User: The target is a bacterial HEPN domain-containing protein.

Target sequence: MEDKYYSELVLIRMERAAELLKDAEELLINGSYKSANNRAYYAIEKAINALLIDKHIETKTHNGALKMFNVEYVRVENAYFTDEDYRLIAKAEQIRSVSDYDDFYVASKEETKKQVENAQYLIDKIKAYFHYEKN

Starting antibody Fv: VH: EVQLVQSGAEVKKPGESLKISCKGSGYDFPYHYIGWVRQMPGKGLEWMGIIHPVASFKRYSPSFQGQVTISADKSITTAYLQWSSLKASDTAMYYCARASGKSYTRLDHWGQGTLVTVSS VL: DIVMTQTPLSSPVTLGQPASISCRSSQSLDDILGITYLYWLQQRPGQPPRLLIYEVSNRASGVPDRFSGSGAGTDFTLKISRVEAEDVGVYYCMQGSYEPPTFGGGTKVEIK

Computed backbone of the complex, before any changes:
């Protein structure tokens, strides 16, 4: 019964991640680069939360979520998620933060496109993890 | 005694398809990334891409995206590199390599290489 | 893509003497993890590449202690303290800090 609750929550988080990624892609096409960076990061965050929920781990901050992801998924033997993945997530958060809070930051199309592509990559990798885990 | 044994040399014509193989042994093959590296005649090394066999999760270098297909069959501990239509510029030595540690870029064991020659 | 530039192109060395190979990246390989994914590979004549050094300075298993790596930022060095006949070959640096991973052009070490 409690396991069914966490499975359903994992599904909800992954569906939300897909919605945010679609929003990021539309914002990129429309030239709204700072908003696209915001949506790309939160798409990643929802998918990371799904991984943590799968282990019954809850965190109060996004920094806590990234730290727990590193501990539980990257710093393990024969890890599927790697230092490269952790680096991409941390970079996406940095770019989201300057996009949200730095009035002088100018987001380029090229950098924003890369962030949306990285978000797609990470979400696809997390989906593949959940299929791998089931098998 | 990790081993990666690649299929033998190939001589092909432009436009032909090809699938070369890399069989791993002496380790837990399905749970380690395995990658492909190209070395053109008289040239250096180029990273092509990588696969996680059990998850079937792949990543390609942008230069090779859409040019080749990387795949694996975990049941026979074998990875593959495949072309649908070879070009003369595909003439090269191709290596498979196993990644280890926390990064898929630490290539700690290498296959012996497969020479692919594409000429009219 | 990160360009990796190696010097020298060729390094003829007398047996028993040291060799030094330089690798320079087009941008800093420092990252937020504090880990620099800089590798050195050896390719002996007619053989596949072999991992010598990972993460700038760590020797891979079975690599003799006459091989050492150092550096930070954009500048990295492989040193062979006393060259032996078996050290003949081409040496490549490789970065794994930025996608895609990229290699230097190689340095040929040979006995003169």
């Amino acid at each position: 019964m409690e396991d069914k609750y966490y499975s359903e929550l994992v599904l909800i988080r992954m569906e939300r991640a897909a919605e945010l990624l679609k929003d990021a892609e539309e914002l990129l096409i429309n030239g709204s680069y700072k908003s696209a960076n915001n949506r790309a990061y939160y798409a990643i965050e929802k998918a990371i939360n799904a991984l943590l929920i799968d282990k019954h781990i809850e965190t109060k901050t996004h920094n806590g979520a990234l730290k727990m992801f590193n501990v539980e998924y990257v710093r393990v033997e024969n890890a599927y998620f790697t230092d490269e993945d952790y680096r991409l997530i941390a970079k996406a958060e940095q770019i989201r933060s300057v996009s949200d809070y730095d009035d002088f930051y100018v987001a380029s199309k090229e950098e924003t496109k890369k962030q949306v592509e990285n978000a797609q990559y990470l979400i696809d990798k997390i989906k593949a993890y959940f299929h791998y885990e089931k098998n | 005694e990790v081993q990666l044994v690649q299929s033998g040399a190939e001589v092909k014509k432009p436009g032909e398809s090809l699938k070369i193989s890399c069989k791993g042994s002496g380790y837990d093959f399905p749970y380690h990334y395995i990658g492909w590296v190209r070395q053109m005649p008289g040239k250096g090394l180029e990273w092509m891409g990588i696969i996680h066999p059990v998850a079937s999760f792949k990543r390609y270098s942008p230069s090779f995206q859409g040019q080749v297909t990387i795949s694996a069959d975990k049941s026979i501990t074998t990875a593959y590199l495949q072309w649908s239509s070879l070009k003369a510029s595909d003439t090269a030595m191709y290596y498979c390599a196993r990644a280890s540690g926390k990064s898929y870029t630490r290539l700690d064991h290498w296959g012996q290489g497969t020479l692919v020659t594409v000429s009219s | 893509d990160i360009v990796m530039t190696q010097t020298p192109l060729s390094s003829p060395v007398t047996l028993g003497q040291p060799a030094s190979i330089s690798c320079r990246s087009s941008q800093s390989l420092d990252d937020i993890l504090g880990i620099t994914y800089l590798y050195w590979l050896q390719q002996r004549p007619g053989q596949p590449p072999r991992l010598l050094i990972y993460e700038v300075s760590n020797r891979a298993s079975g690599v003799p202690d006459r091989f050492s790596g150092s550096g930070a930022g954009t500048d990295f060095t492989l040193k062979i303290s006393r060259v032996e006949a078996e050290d003949v070959g081409v040496y490549y640096c490789m970065q794994g800090s930025y996608e895609p991973p990229t290699f230097g052009g190689g340095t040929k070490v040979e006995i003169k």

Advisor: All structures here, and all verdicts on whether binding rises, falls or holds, are computed rather than measured.

User: Is binding worse or better with G to R at position H:101? H: and L: mark the binder's heavy and light chains, each numbered sequentially; target residues have no prefix.

Advisor: Worse, by prediction. H:G101 in CDR-H3 has no steady contact, whereas arginine lies against N78 and hydrogen-bonds to the backbones of N78 and A79. However, H:H32 loses its hydrogen bond to N78, and H:Y33 loses those to K125 and the Y80 backbone. In this setting the losses may outweigh the gains. The start remains the incumbent.

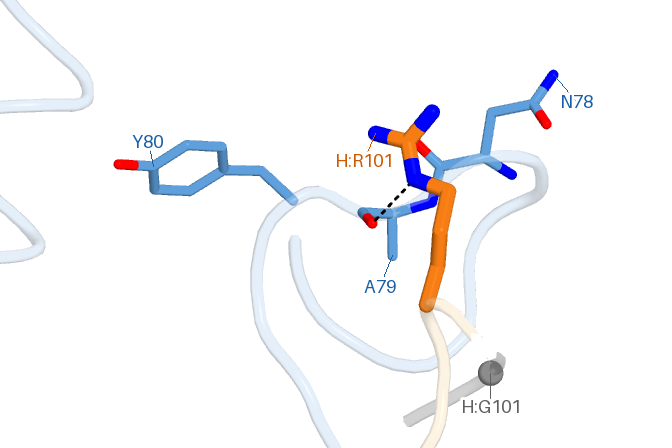
G to R at position H:101 near N78, A79 and Y80, with the old binder overlaid on the new pose (old side chain gray, new orange, target blue). In every panel, a dashed line is a polar contact in that particular model; some don't hold up in repeat predictions, and the text doesn't count them.

User: Do S to R at position H:103, T to H at position H:105 and Y to N at position L:37 weaken or strengthen the grip?

Advisor: They greatly weaken the predicted grip. In the incumbent, H:S103 hydrogen-bonds to E84, H:T105 grazes it, and L:Y37 hydrogen-bonds to D83. The variant cannot be placed reliably, so a spoiled fit around this acidic pair is only an inference.

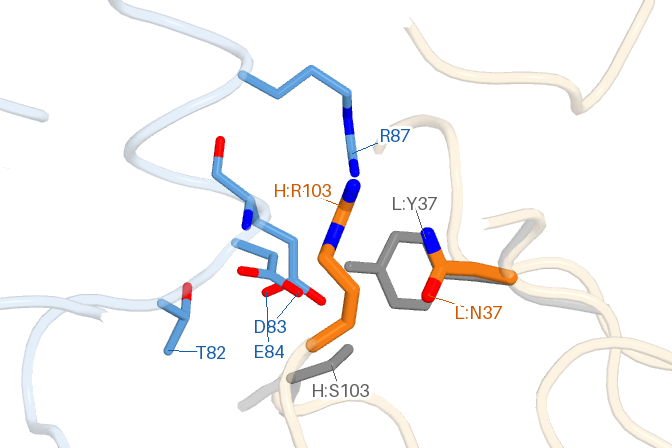
S to R at position H:103 and Y to N at position L:37, overlaid on the earlier pose near D83, E84 and R87.

User: Would H to F at position H:52, G to R at position H:101 and Y to E at position L:98 help or hurt?

Advisor: Help, the prediction says, and this becomes the incumbent. H:F52 keeps histidine's contact with Y80 and adds K125, whose long hydrocarbon stem can suit a nonpolar ring. H:R101 again bonds to the N78 and A79 backbones, H:Y31 gains a hydrogen bond to E133, and L:98 still only brushes R87. Since the arginine hurts alone, its companions apparently make the difference.

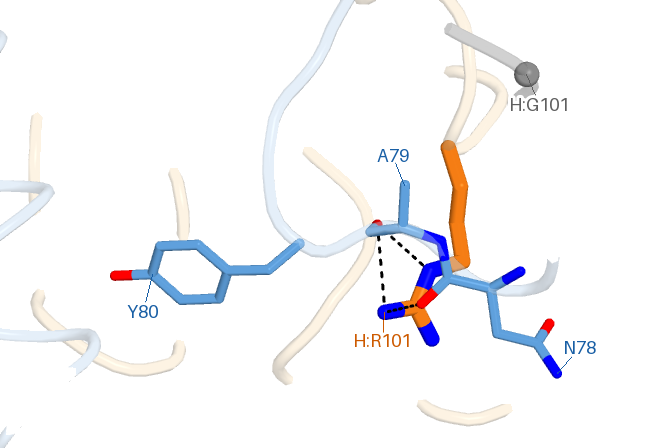
G to R at position H:101 near N78, A79 and Y80, with the old binder overlaid on the new pose.

User: With P to A at position H:30, R to G at position H:101 and L to F at position H:107, is binding tightened or loosened?

Advisor: Loosened sharply, by the look of the model. Glycine gives up the bonds to N78 and A79, and neighboring H:K102 loses its salt bridge to D83. Arginine may now help hold this loop in place, although H:30 and H:107, without steady contacts before or after, could act indirectly.

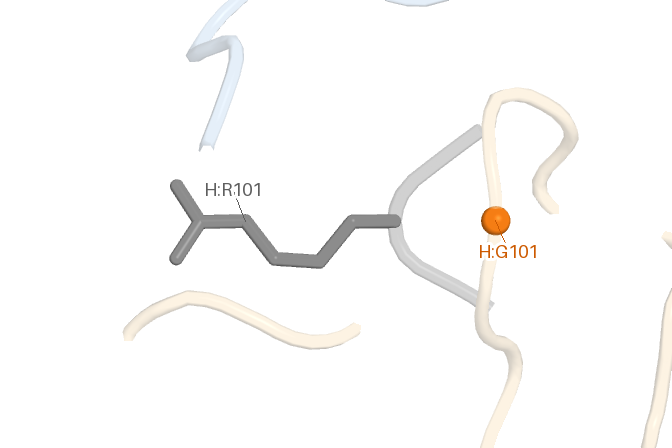
R to G at position H:101, with the old binder overlaid on the new pose.

User: Is binding worse or better with F to E at position H:52, F to I at position H:57 and Y to N at position H:104?

Advisor: Better, as computed, and all three carry forward. H:E52 hydrogen-bonds to Y80 but leaves K125. H:I57 rests on Y121, D124 and K125, where phenylalanine covers D124, K125 and A128. H:N104 holds E84 through its own backbone, as tyrosine does. The branched isoleucine may fit that helix face better, but this round isolates no change.

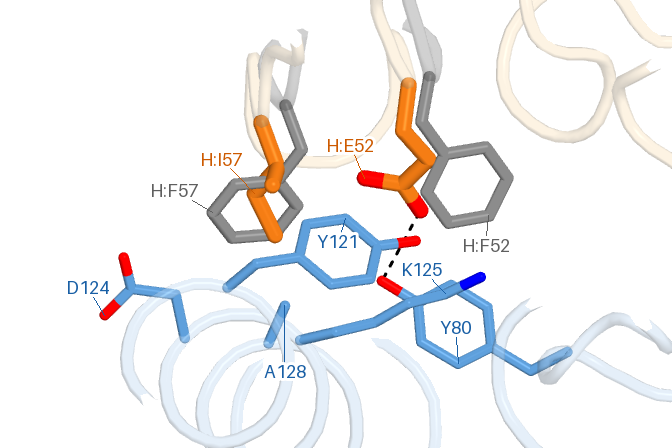
F to I at position H:57 and F to E at position H:52, with Y80, Y121, D124, K125 and A128.

User: Do Y to N at position H:31, R to S at position H:59 and T to H at position H:105 weaken or strengthen the grip?

Advisor: They are predicted to weaken it severely. Each original residue supplies a hydrogen bond: H:Y31 to E133, H:R59 to N118 and H:T105 to E84. Asparagine and serine may fall short of their partners, and histidine may be too bulky, but there is no dependable pose to check.

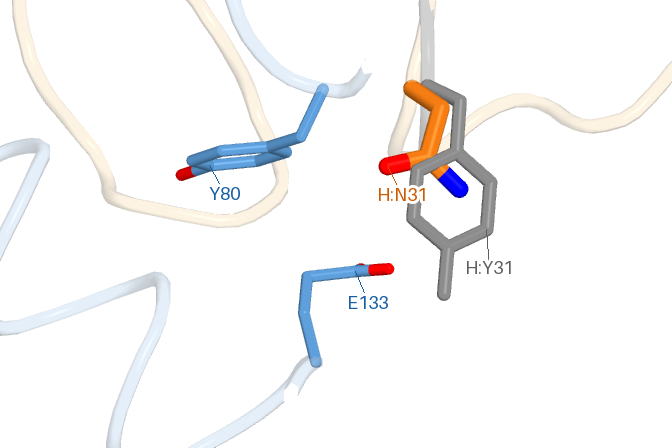
Y to N at position H:31, overlaid on the earlier pose near Y80 and E133.

User: Would R to L at position H:101, S to K at position H:103 and L to H at position L:33 help or hurt?

Advisor: Hurt, and by a wide predicted margin. Leucine cannot reproduce the side-chain bond from H:R101 to the N78 backbone, lysine is much longer than the serine that meets E84, and histidine puts a polar ring where L:L33 rests on D83 and Y86. With no settled pose, these remain possible causes.

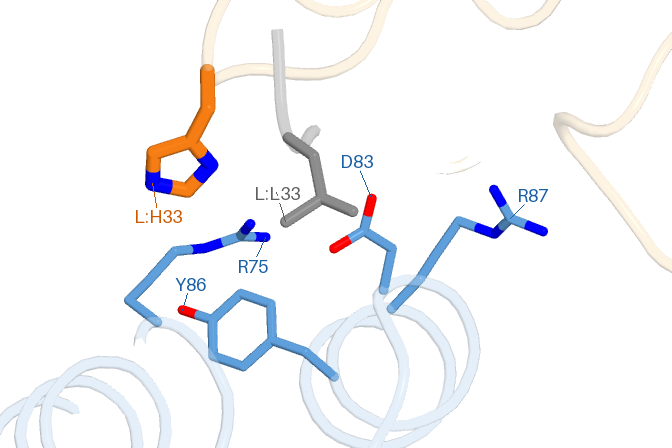
L to H at position L:33, overlaid on the earlier pose near R75, D83, Y86 and R87.

User: With Y to L at position H:31, R to S at position H:59 and L to F at position L:33, is binding tightened or loosened?

Advisor: Much loosened, in the prediction. Leucine lacks the hydroxyl that H:Y31 offers E133, serine lacks the reach of H:R59 toward N118 and Y121, and phenylalanine adds bulk beside Y86. The variant's placement is uncertain, and the cost cannot be divided among the three.

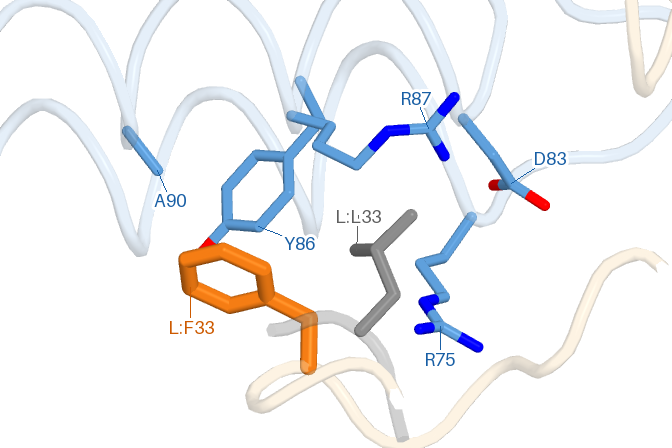
L to F at position L:33, with D83, Y86, R87 and A90.

User: Is binding worse or better with Y to E at position H:33, E to F at position H:52 and N to Y at position H:104?

Advisor: Worse, as modelled. H:Y33 lies against T82 and hydrogen-bonds to Y121 and K125, while glutamate offers only a salt bridge to K125. H:F52 regains K125, and H:Y104 keeps the same hold on E84. The likeliest reading is that a charge pair does not replace everything the tyrosine at H:33 does.

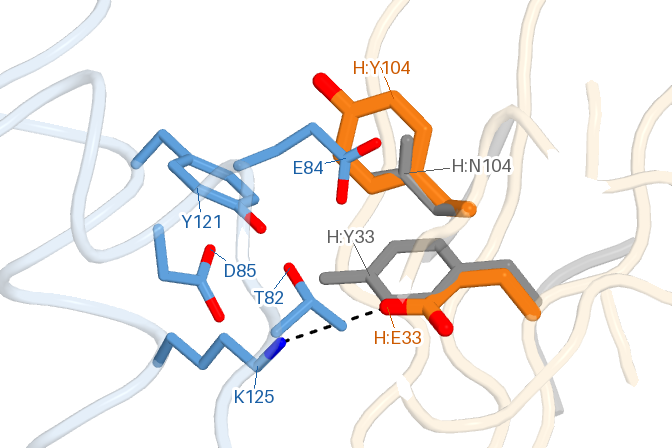
Y to E at position H:33 and N to Y at position H:104, with T82, E84, Y121 and K125.

User: Do Y to R at position H:31, L to V at position L:33 and S to M at position L:97 weaken or strengthen the grip?

Advisor: They weaken the computed grip. H:R31 trades tyrosine's packing and hydrogen bond at E133 for a salt bridge. The shorter L:V33 leaves D83 and scarcely reaches Y86. L:M97 keeps the backbone bond to R87 and adds packing there, which seemingly cannot offset the contact lost elsewhere.

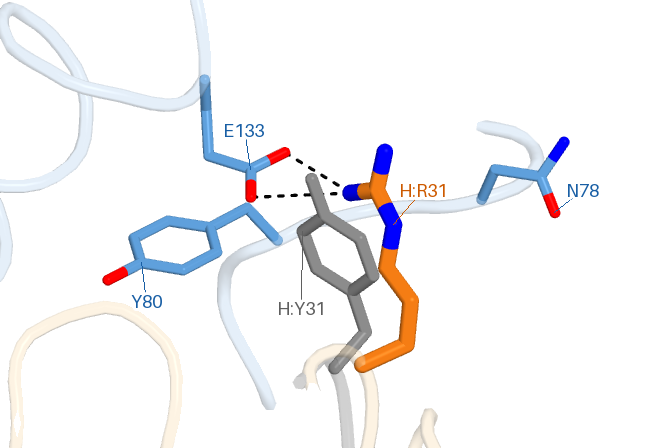
Y to R at position H:31, with N78, Y80 and E133.

User: Would E to F at position H:52, on its own, help or hurt?

Advisor: Help, by prediction, making this the incumbent. Phenylalanine gives up glutamate's hydrogen bond to Y80 but lies against both Y80 and K125, so nonpolar coverage appears to be worth more here. This also suggests that the gain in round five comes from H:I57, H:N104 or both, despite the glutamate.

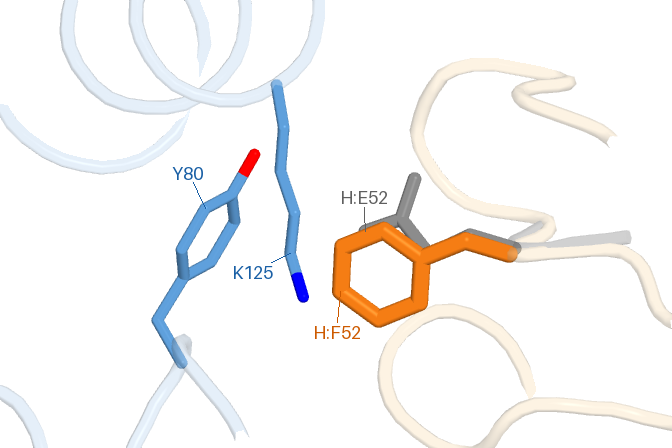
E to F at position H:52, with Y80 and K125.

User: With K to R at position H:102, N to Y at position H:104 and D to L at position L:30, is binding tightened or loosened?

Advisor: Seemingly neither; predicted binding is about level, and the incumbent stays. H:R102 loses lysine's salt bridge to D83 but gains a hydrogen bond to the V74 backbone, perhaps an even trade. The backbone bonds from H:102 to D83 and H:104 to E84 survive, and neither residue at L:30 steadily engages the target.

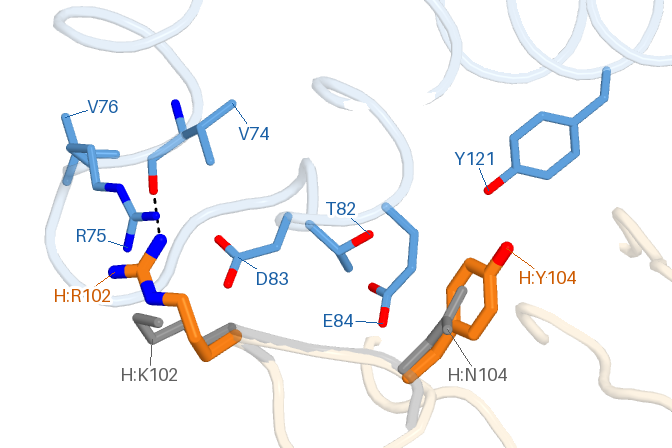
K to R at position H:102 and N to Y at position H:104, with V74, R75, D83 and E84.

User: Is binding worse or better with L to N at position L:33?

Advisor: Neither; it is essentially unchanged in the model, so leucine stays. Asparagine lets go of D83 but still meets Y86. The two side chains are similar in size, which may matter more here than polarity.

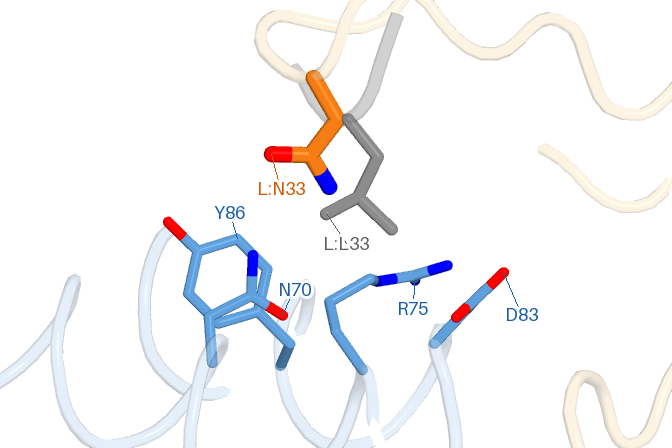
L to N at position L:33, with R75, D83 and Y86.

User: Do P to A at position H:30, I to F at position L:35 and G to A at position L:96 weaken or strengthen the grip?

Advisor: Neither, the expected grip is much the same, and none is kept. L:F35 settles against D83, which isoleucine only skims, while L:L33 and L:Y37 lose their hold on it. L:A96 drops glycine's backbone bond to R87, H:T105 gains contact with E84, and H:30 stays uninvolved. Gains and losses plausibly cancel.

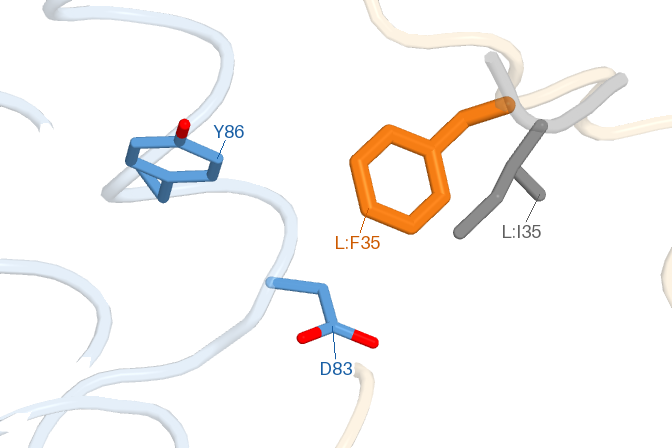
I to F at position L:35 near D83 and Y86, with the old binder overlaid on the new pose.

User: Would Y to D at position H:33, K to R at position H:102 and N to Y at position H:104 help or hurt?

Advisor: Hurt, according to the prediction. The short H:D33 hardly reaches T82 and loses tyrosine's hydrogen bonds to Y121 and K125. The other two changes make the same contacts as in round twelve, which comes out level, so suspicion again falls on removing H:Y33.

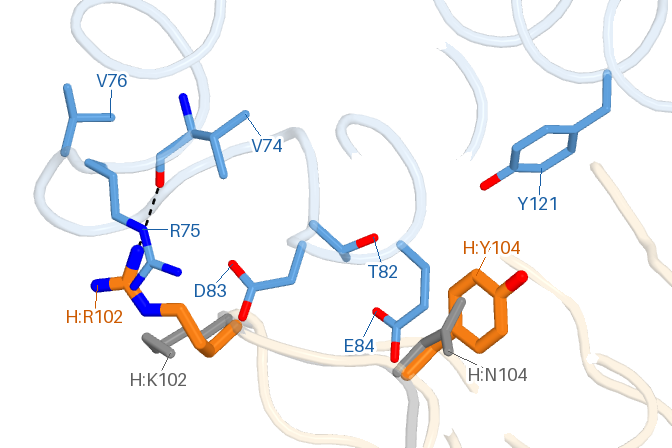
K to R at position H:102 and N to Y at position H:104, with V74, T82, D83 and E84.

User: With Y to L at position H:31, S to M at position H:103 and G to A at position L:96, is binding tightened or loosened?

Advisor: Greatly loosened, going by the model. H:L31 touches Y80 and Y132 but loses E133. H:M103 lies against D83 and E84 without serine's hydrogen bond. The bonds from L:96 to R87 and L:Y37 to D83 also disappear. Nonpolar contact seems a poor substitute for hydrogen bonds to these charged residues.

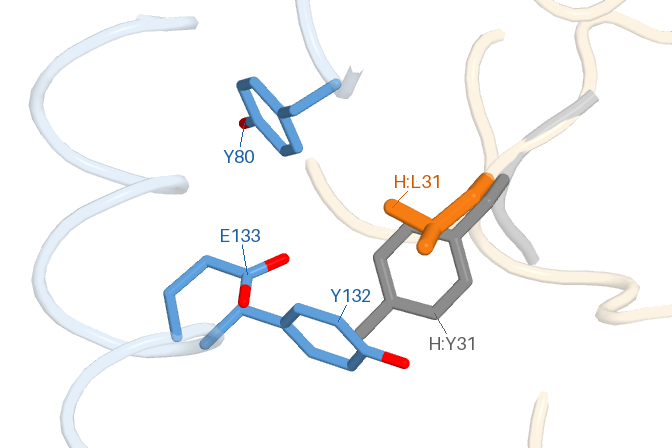
Y to L at position H:31, with Y80, Y132 and E133.

User: Is binding worse or better with R to S at position H:59, N to K at position H:104 and E to Y at position L:98?

Advisor: Worse, as predicted. H:S59 loses arginine's bond to N118 and its packing against Y121. H:K104 preserves the hold on E84, and L:Y98 gives up only a faint touch on R87. Losing the arginine is a plausible cause, though D83 also loses its bonds to H:K102 and L:Y37.

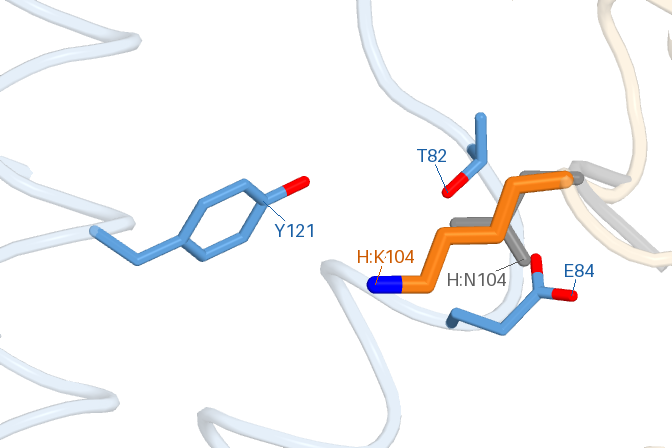
N to K at position H:104, with T82, E84 and Y121.

User: Which design ranks best overall, and what does this target want from a binder?

Advisor: The incumbent from round eleven ranks best and is predicted to bind far better than the start. It carries H to F at position H:52, F to I at position H:57, G to R at position H:101, Y to N at position H:104 and Y to E at position L:98.

Final sequence: VH: EVQLVQSGAEVKKPGESLKISCKGSGYDFPYHYIGWVRQMPGKGLEWMGIIFPVASIKRYSPSFQGQVTISADKSITTAYLQWSSLKASDTAMYYCARASRKSNTRLDHWGQGTLVTVSS VL: DIVMTQTPLSSPVTLGQPASISCRSSQSLDDILGITYLYWLQQRPGQPPRLLIYEVSNRASGVPDRFSGSGAGTDFTLKISRVEAEDVGVYYCMQGSEEPPTFGGGTKVEIK

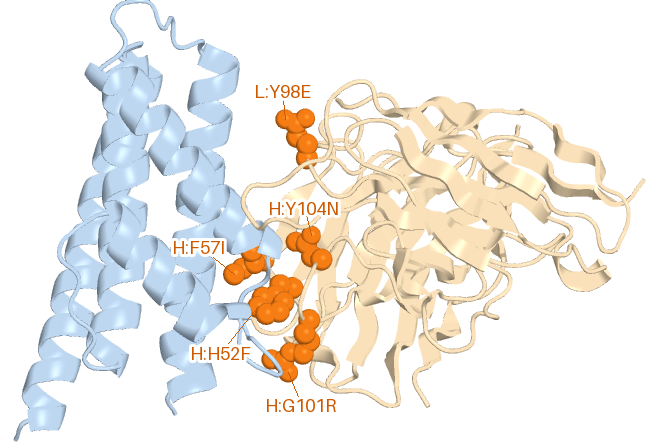
The whole final complex, target pale blue and binder pale orange, with side chains that differ from the start as orange spheres.

The predictions favor aromatic residues around Y80 and the helix bearing K125: H:Y31 bonding to E133, H:Y33 bonding to Y121 and K125, and H:F52 covering Y80 and K125. Alongside them, H:I57 supplies nonpolar packing and the long H:R59 reaches N118. H:R101 holds the target's loop backbone at N78 and A79, though it hurts when added alone to the start.

At D83 and E84, they favor a positive residue at H:102 and the small hydroxyl side chains of H:S103 and H:T105, supported by L:Y37. H:104 bonds through its backbone and looks more tolerant. R87 pairs with the acidic L:D31 and the backbones of L:G96 and L:S97, while L:33 accepts leucine or asparagine against Y86.

They disfavor acidic residues at H:33 or H:52, bulk at H:103 or H:105, replacing H:Y31 and shortening H:R59. Of these warnings, only the one at H:52 rests on an isolated change; the others are inferred from combinations.